# A nanobody against EchA17

The target was EchA17, a probable enoyl-CoA hydratase from Actinomycetes. Its binding site combined helices and loops, with hydrophobic side chains beside exposed backbone groups.

Target sequence: MTNETSLAVLVENRGHVAVITINRPEARNAVNSAVADGLGIALEEADQNPEIRAIVLTGSGDRSFCAGADLKAIASGEGISPTDPAHQKWGFAGVVSHSISTPVIAAVNGTALGGGTEIVLASDLAIAAERATFGLPEVKRGLIAGAGGAFRIVDALPKKVGMEILLTGRAISATHAAELGLINRVVPDADVVDAAIELAEEIAANAPLAVQASKRLARGIFDGGVPSEDAQWAANTKEIISVFSSKDAQEGPRAFAEKRAPKWRAQ

Starting nanobody: QVQLVESGGGLVQSGDSLRLSCTASGRTVTGYLMGWYRQAPGKRRELVADITYKGNTNYADSVKGRFTISRDNTKDTVYLQMNSLKPEDTAVYYCNAFSARYFTAYWGKGTQVTVSS

Predicted structure:
Amino acid sequence: MTNETSLAVLVENRGHVAVITINRPEARNAVNSAVADGLGIALEEADQNPEIRAIVLTGSGDRSFCAGADLKAIASGEGISPTDPAHQKWGFAGVVSHSISTPVIAAVNGTALGGGTEIVLASDLAIAAERATFGLPEVKRGLIAGAGGAFRIVDALPKKVGMEILLTGRAISATHAAELGLINRVVPDADVVDAAIELAEEIAANAPLAVQASKRLARGIFDGGVPSEDAQWAANTKEIISVFSSKDAQEGPRAFAEKRAPKWRAQ
Amino acid sequence: QVQLVESGGGLVQSGDSLRLSCTASGRTVTGYLMGWYRQAPGKRRELVADITYKGNTNYADSVKGRFTISRDNTKDTVYLQMNSLKPEDTAVYYCNAFSARYFTAYWGKGTQVTVSS
Repeated sequence: MTNETSLAVLVENRGHVAVITINRPEARNAVNSAVADGLGIALEEADQNPEIRAIVLTGSGDRSFCAGADLKAIASGEGISPTDPAHQKWGFAGVVSHSISTPVIAAVNGTALGGGTEIVLASDLAIAAERATFGLPEVKRGLIAGAGGAFRIVDALPKKVGMEILLTGRAISATHAAELGLINRVVPDADVVDAAIELAEEIAANAPLAVQASKRLARGIFDGGVPSEDAQWAANTKEIISVFSSKDAQEGPRAFAEKRAPKWRAQ
Repeated sequence: QVQLVESGGGLVQSGDSLRLSCTASGRTVTGYLMGWYRQAPGKRRELVADITYKGNTNYADSVKGRFTISRDNTKDTVYLQMNSLKPEDTAVYYCNAFSARYFTAYWGKGTQVTVSS
């Protein structure tokens, strides 16, 4: 089947469940501005729709859930957050700072690296394909996990494990992620979306107002924000500005593109 | 909201110099990556130069040694000094600001630079 115009994000409602799919498989579902706009709007519209009681978020194709920020898009001067000023508060991918009451289940169909892992951390639940991997490799590129990964990963995992992932940039397997509680469970690769929909339907069978109130309490959502994270986001902003301005932040991506070892200057 | 206004474009002869400026308003651009892109007719928009808040610069190979980017953070302004201009430098030049805080990009409306032979 040939799509005349492929949208970067697809939405399909199945009863009380919205299935949202990142649709750039040729780019390993990396986030550019089109993905950020599409995801942000899809999440907001699902949350505003009283018939939608749970959301499944997945990636198109059989390789990647989301490879993170589209570095080619950034190099061309494109943002990786929503383009509408009213939506910029939603943050990276339109997701990581987007406080909605409707539960979100990540159906992690493959690799979730960098910003891809940060999207999973922003989700309420996660089911992963056996082939899926998780990681925050930004330090290997002279960067940091600036979309919440740096402070959320150590809440989602035992402290030393979270620190190891963050400081080494090492990925972990879906099986190991499940053992440690980063995700709810692992299923065969072909079953991941169906398993996530089944979990979403279980949530949707419960009282929607009680589900949404329980999520808000558990996540600290208050008046459309998460005040308990305000200090962490402020510190995150200071660290991103410092690191992004460094010579190492220029060297890392360059060395990667040139297929050579980076030469760190600590500047 | 950040609004970017470019100025300094015009028609010049090959070998001449020109200085572009871009001033941000609406919000200070502390911590932003500021840059210049250009787009010639029928071509894709391409990076010319960018500069971090701390002053680290990056240049396209085609302009290295001829163009210099600088910024004055007290005025929220970025400059592009263009020396030894060539007809190939003819393009609309756009100012860009990338927020490291929000991962968003802002664009100016552009200023025309035309270099006659």

The structures here were computed, and every effect on binding is a prediction rather than a measurement. Numbering runs sequentially along each chain, not by an antibody scheme. Each mutant was built from, and compared with, the current lead, meaning the best design up to that point.

## The CDR loops and the target's Ile74–Ser81 stretch

The first mutant, Thr30→Lys, Lys54→Asn, Phe98→Arg and Thr104→Ala, was predicted to outperform the starting design and became the lead. Phe98 had rested on the target's Phe244, whereas Arg98 lay against Gly77 and hydrogen-bonded to the Ile74 backbone, a natural partner for a guanidinium group. Ala104 kept its contact with target Gln88 and added a backbone hydrogen bond to Ser81. Position 54 stayed on target Ser245, and position 30 had no steady contact. No one substitution could be credited.

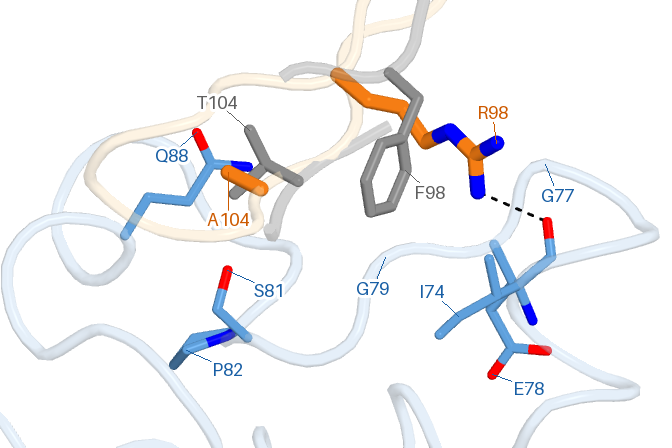
Phe98→Arg and Thr104→Ala near target Ile74, Gly77, Ser81 and Gln88, with old side chains gray, new ones orange and target residues blue. Only one of the repeated predictions is pictured each time, with dashes for its possible hydrogen bonds; a bond that most other predictions lack is treated as absent in the text.

Predicted binding after Gly31→Asp, Tyr102→Ser, Phe103→Ile and Tyr106→Glu deteriorated sharply, and no reliable complex emerged. In the lead, Phe103 had nestled among target Ile80, Phe92, Gly146, Ala147 and Ile240, while both tyrosines touched Gln88. Removing so much aromatic surface plausibly undermined the interface.

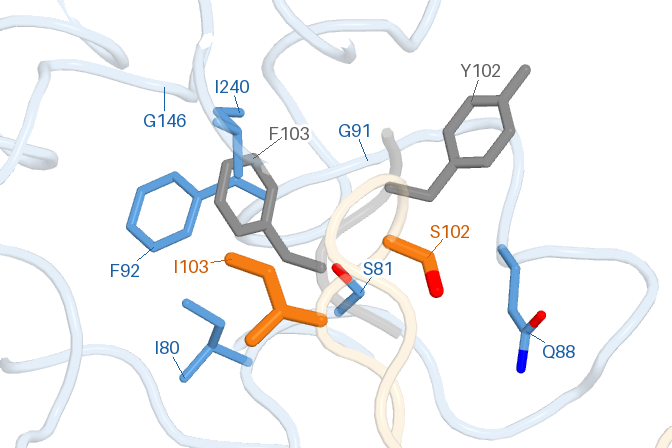
Phe103→Ile and Tyr102→Ser with target Ile80, Gln88, Phe92 and Ile240.

Next came Tyr53→His, Asn56→Asp, Tyr102→Val and Phe103→Asn, which greatly hurt predicted binding. Again the binder could not be placed with confidence. Asn103 would suit a hydrophobic pocket poorly, but the other changes also affected residues touching target Ile241, Ser245 and Gln88.

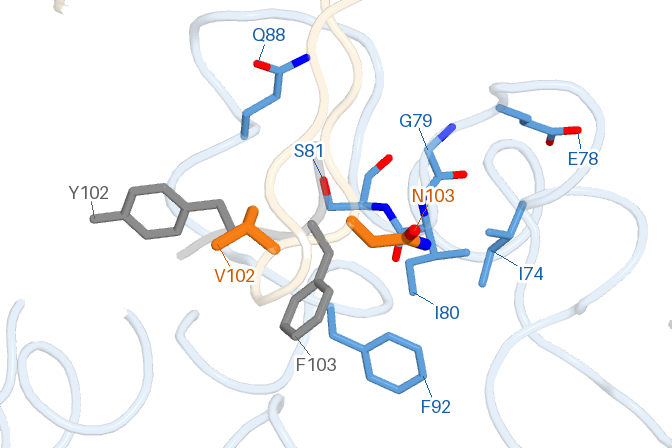
Phe103→Asn and Tyr102→Val, overlaid on the lead's pose, with target Ile80, Ser81 and Phe92.

## Around the target's Ile241, Gly77 and Gln88

Benchmarked against the current lead, Gly31→Phe with Ser99→Asp ranked higher for predicted binding, and both were carried forward. Gly31 had only grazed target Ile241, but the phenyl ring packed against it. Neither residue at position 99 made steady contact. Added hydrophobic burial was a plausible explanation, although the substitutions were not separated.

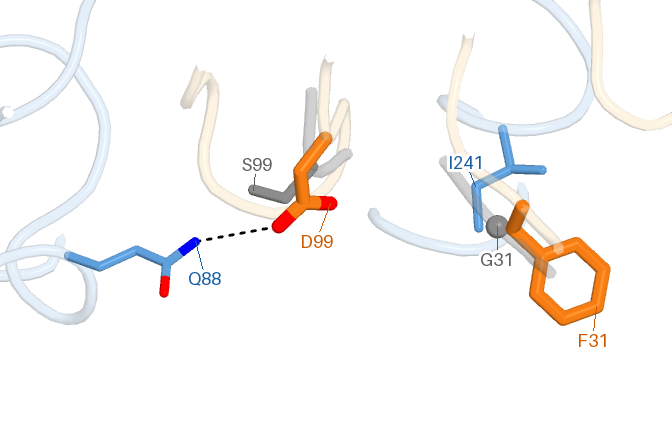
Gly31→Phe and Ser99→Asp with target Ile241 and Gln88.

Predicted affinity following Arg98→Tyr turned out lower. The tyrosine lay on target Phe244, as the original phenylalanine had, giving up the hydrogen bond to Ile74 and the contact with Gly77. Binder Ala104 also lost its bond to target Ser81. This suggested that reaching the target's backbone was worth more here than aromatic packing.

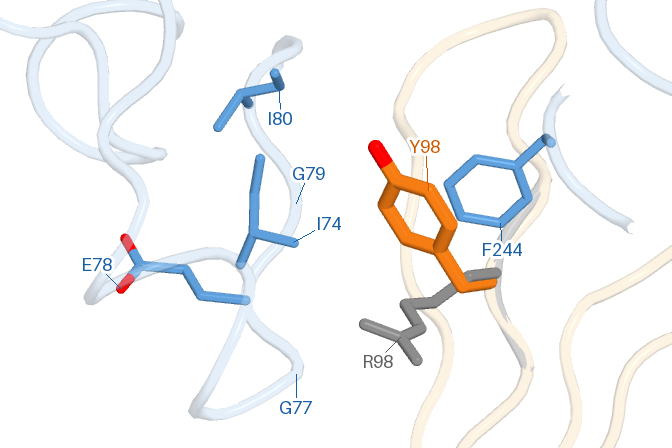
Arg98→Tyr with target Ile74, Gly77 and Phe244.

Against the current lead, Tyr102→Trp was predicted to leave binding about unchanged. Tyr102 had touched target Gln88 and bonded through its backbone to Ser81. The larger indole instead met target Ile74, Leu143 and Phe244, apparently an even trade. Tyrosine was retained.

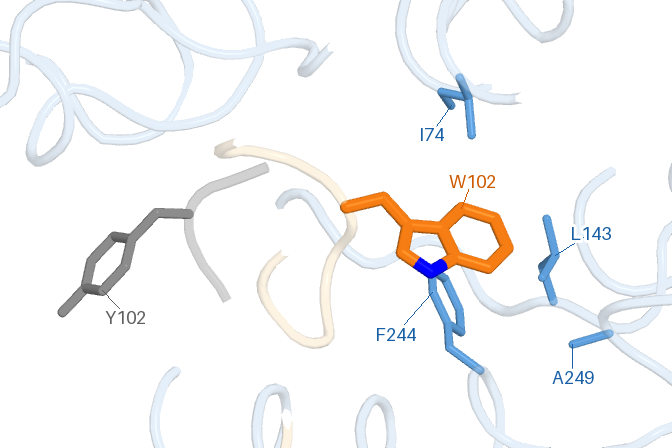
Tyr102→Trp, with the lead overlaid on the new pose, beside target Ile74, Leu143 and Phe244.

The Asp99→Glu mutant performed like the current lead in the modelling and was not adopted. Neither acidic side chain engaged the target steadily. Binder Phe103 lost its backbone hydrogen bond to target Ile80 at no evident cost.

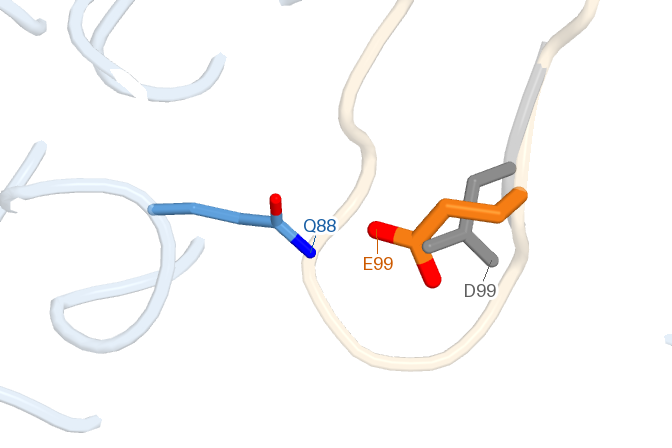
Asp99→Glu with target Gln88.

Computed binding after Phe31→Tyr remained comparable, so Phe31 stayed. Either ring packed on target Ile241, and the hydroxyl found no new partner.

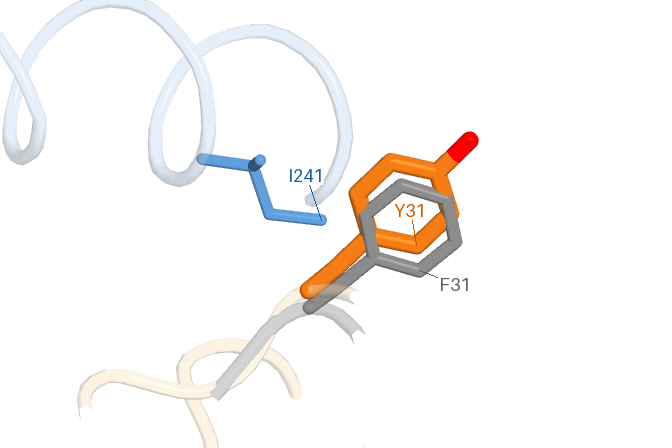
Phe31→Tyr with target Ile241.

Consider next Tyr102→Met, which made little difference to predicted binding and was set aside. Methionine lost the contact with target Gln88 but preserved the bond to Ser81, which used the binder's backbone. Together with the tryptophan result, this implied that position 102 tolerated different large side chains.

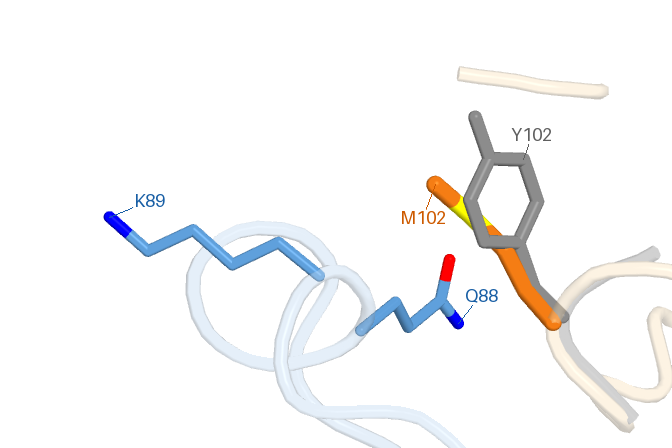
Tyr102→Met with target Gln88 and Lys89.

## The pocket beside the target's Ile80, and the CDR2 edge

Compared with the current lead, Asn56→Thr, Arg98→Ser, Phe103→Tyr and Ala104→His ranked far lower for predicted binding. No dependable pose was available to interpret. Serine was probably too short to reproduce Arg98's bond to target Ile74, but the changes also involved residues contacting Ser245, Gln88 and the Ile80 pocket.

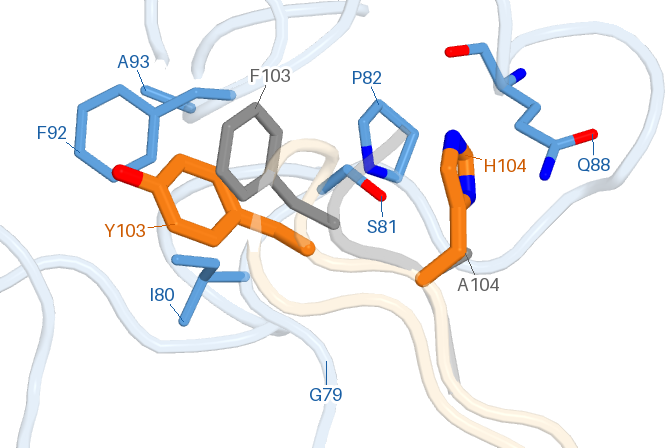
Phe103→Tyr and Ala104→His, overlaid on the lead's pose, with target Ile80, Ser81, Gln88 and Phe92.

Modelled affinity following Asn56→Arg and Phe103→Met came out much lower. Arg56 kept the hydrogen bond to the target's Ser245 backbone but brought a positive charge close to Lys247. Met103 still touched target Ile80 and Phe92, yet lost the ring's contacts with Gly146, Ala147 and Ile240. Charge repulsion, a poorly filled pocket or both could have been responsible.

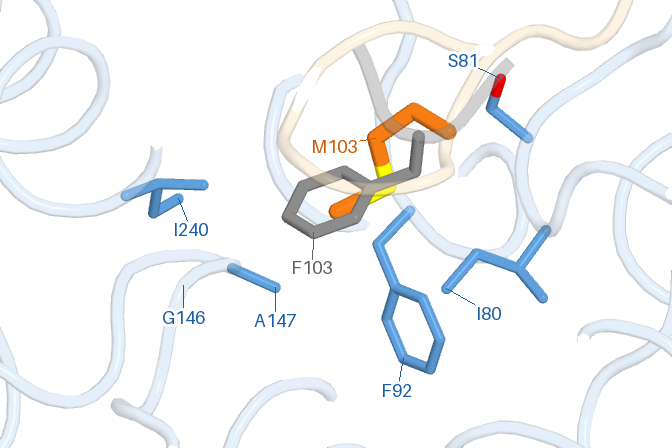
Phe103→Met with target Ile80, Phe92, Gly146, Ala147 and Ile240.

Relative to the current lead, Thr52→Arg, Arg98→Ile, Tyr102→Glu and Phe103→Trp were predicted to make a far poorer binder. The model offered no trustworthy placement. Isoleucine could not supply Arg98's side-chain hydrogen bond, and arginine might have crowded the spot where Thr52 met target Ser245, but the cause remained unresolved.

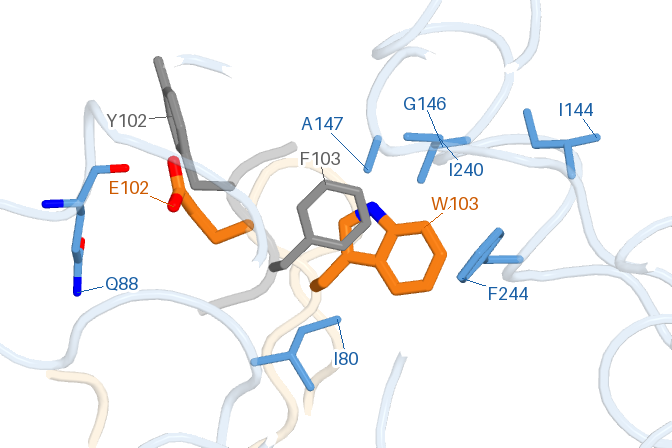
Phe103→Trp and Tyr102→Glu with target Ile80, Gln88, Gly146 and Phe244.

## The target's Thr237–Phe244 helix and its neighbours

The Val29→Ser mutant was predicted to outperform the current lead by a wide margin, and replaced it. Val29 had made no steady contact, and Ser29 merely brushed target Thr237. The larger changes were nearby: binder Lys30 now packed on target Ile241, and Tyr32 on Ile240 and Ile241, while Phe31 let go of Ile241. Binder Tyr53 also lost its packing on target Ser245, and Phe103 its backbone bond to Ile80. The small polar residue may have let CDR1 settle differently against the helix, since its own contact explained little.

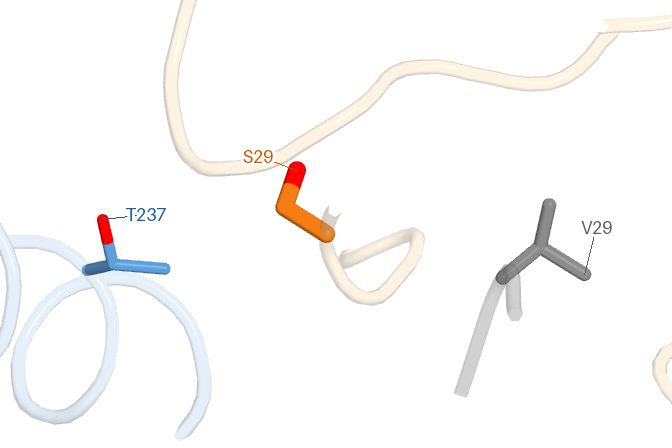
Val29→Ser, with the preceding lead overlaid on the new pose, beside target Thr237.

Predicted binding after Tyr32→Phe, Arg101→Leu, Tyr102→Gly and Phe103→Tyr fell steeply. Phe32 no longer reached target Ile241. Leu101 lost arginine's hydrogen bond to target Ser97 and its packing on Trp233. Gly102 kept the backbone bond to target Ser81 but shed contacts with Gln88, Lys89 and Gly91, while Tyr103 stayed in the pocket without touching Ala147. These losses probably added up.

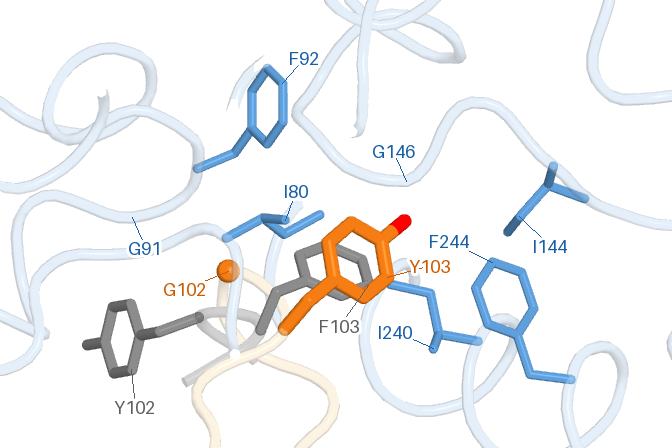
Phe103→Tyr and Tyr102→Gly with target Ile80, Gly91, Gly146, Ile240 and Phe244.

Now take Ala100→Leu, which badly hurt predicted binding. Alanine had fitted against both Ile240 and Ile241 of the target, whereas leucine touched only Ile240. Binder Tyr32 also lost Ile240, and Asn54 lost its backbone bond to target Ser245. The extra bulk seemed to push neighbouring loops off the helix, even though leucine matched its hydrophobic chemistry.

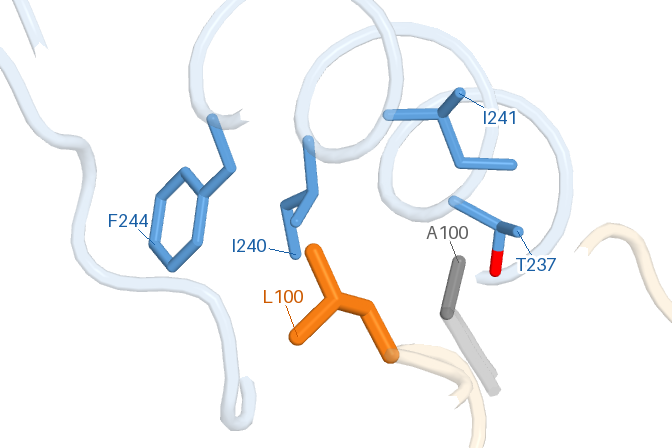
Ala100→Leu with target Thr237, Ile240, Ile241 and Phe244.

Set against the current lead, Asn96→Tyr with Phe103→Trp ranked lower for predicted binding. Asn96 had hydrogen-bonded to the target's Gly77 backbone, but Tyr96 made no steady contact. Trp103 kept most of the pocket packing, lost target Ala147, and gained hydrogen bonds to Ser81 and the Gly146 backbone. These gains evidently fell short, though either substitution could have caused the decline.

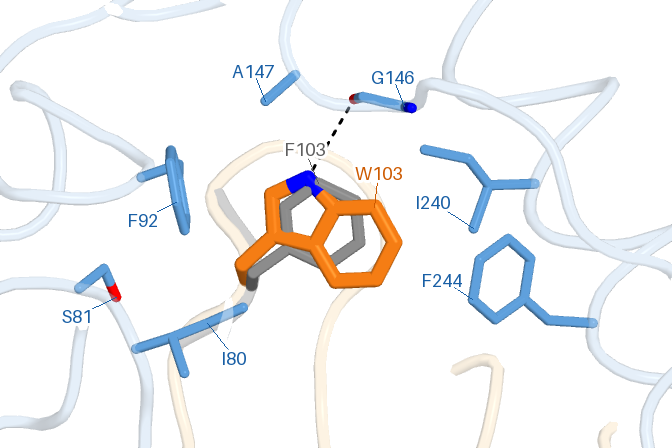
Phe103→Trp with target Ile80, Ser81, Gly146, Ala147 and Phe244.

## The interface as a whole

The best design carried Val29→Ser, Thr30→Lys, Gly31→Phe, Lys54→Asn, Phe98→Arg, Ser99→Asp and Thr104→Ala. It was predicted to bind far better than the starting nanobody, with a confidently modelled interface.

Final sequence: QVQLVESGGGLVQSGDSLRLSCTASGRTSKFYLMGWYRQAPGKRRELVADITYNGNTNYADSVKGRFTISRDNTKDTVYLQMNSLKPEDTAVYYCNARDARYFAAYWGKGTQVTVSS

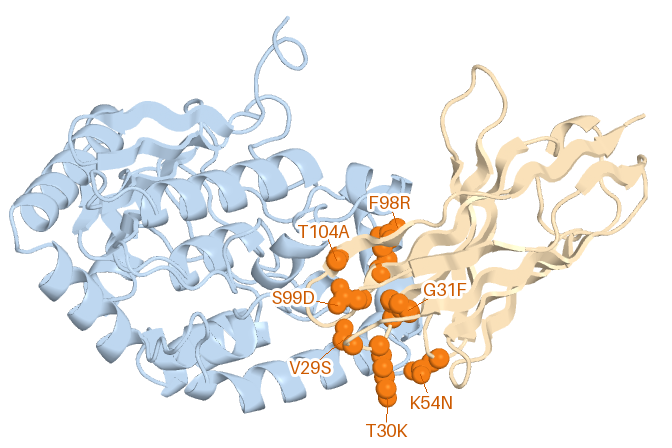
The final complex, with the target pale blue, the binder pale orange and side chains that differ from the start as orange spheres.

On the target's Ile240–Ile241–Phe244 face, the predictions favored a close fit, with a small alanine at binder position 100, Tyr32 alongside and serine at 29. In the pocket lined by target Ile80, Gly146 and Ala147, they favored keeping binder Phe103. Every mutant that replaced it fared worse, although it was never changed alone.

The target's exposed backbone appeared to want hydrogen-bond donors: binder Arg98 for Ile74, Asn96 and Tyr37 for Gly77, and Asn56 for Ser245. Binder Arg101 added a link to target Ser97 and Trp233. Positions 31, 99 and 102 tolerated the similar-sized replacements tried singly.

The predictions argued against bulk at binder position 100 and an aromatic ring at 98. Less certainly, they also discouraged stripping aromatic residues from CDR3 or placing a positive charge beside the target's Lys247.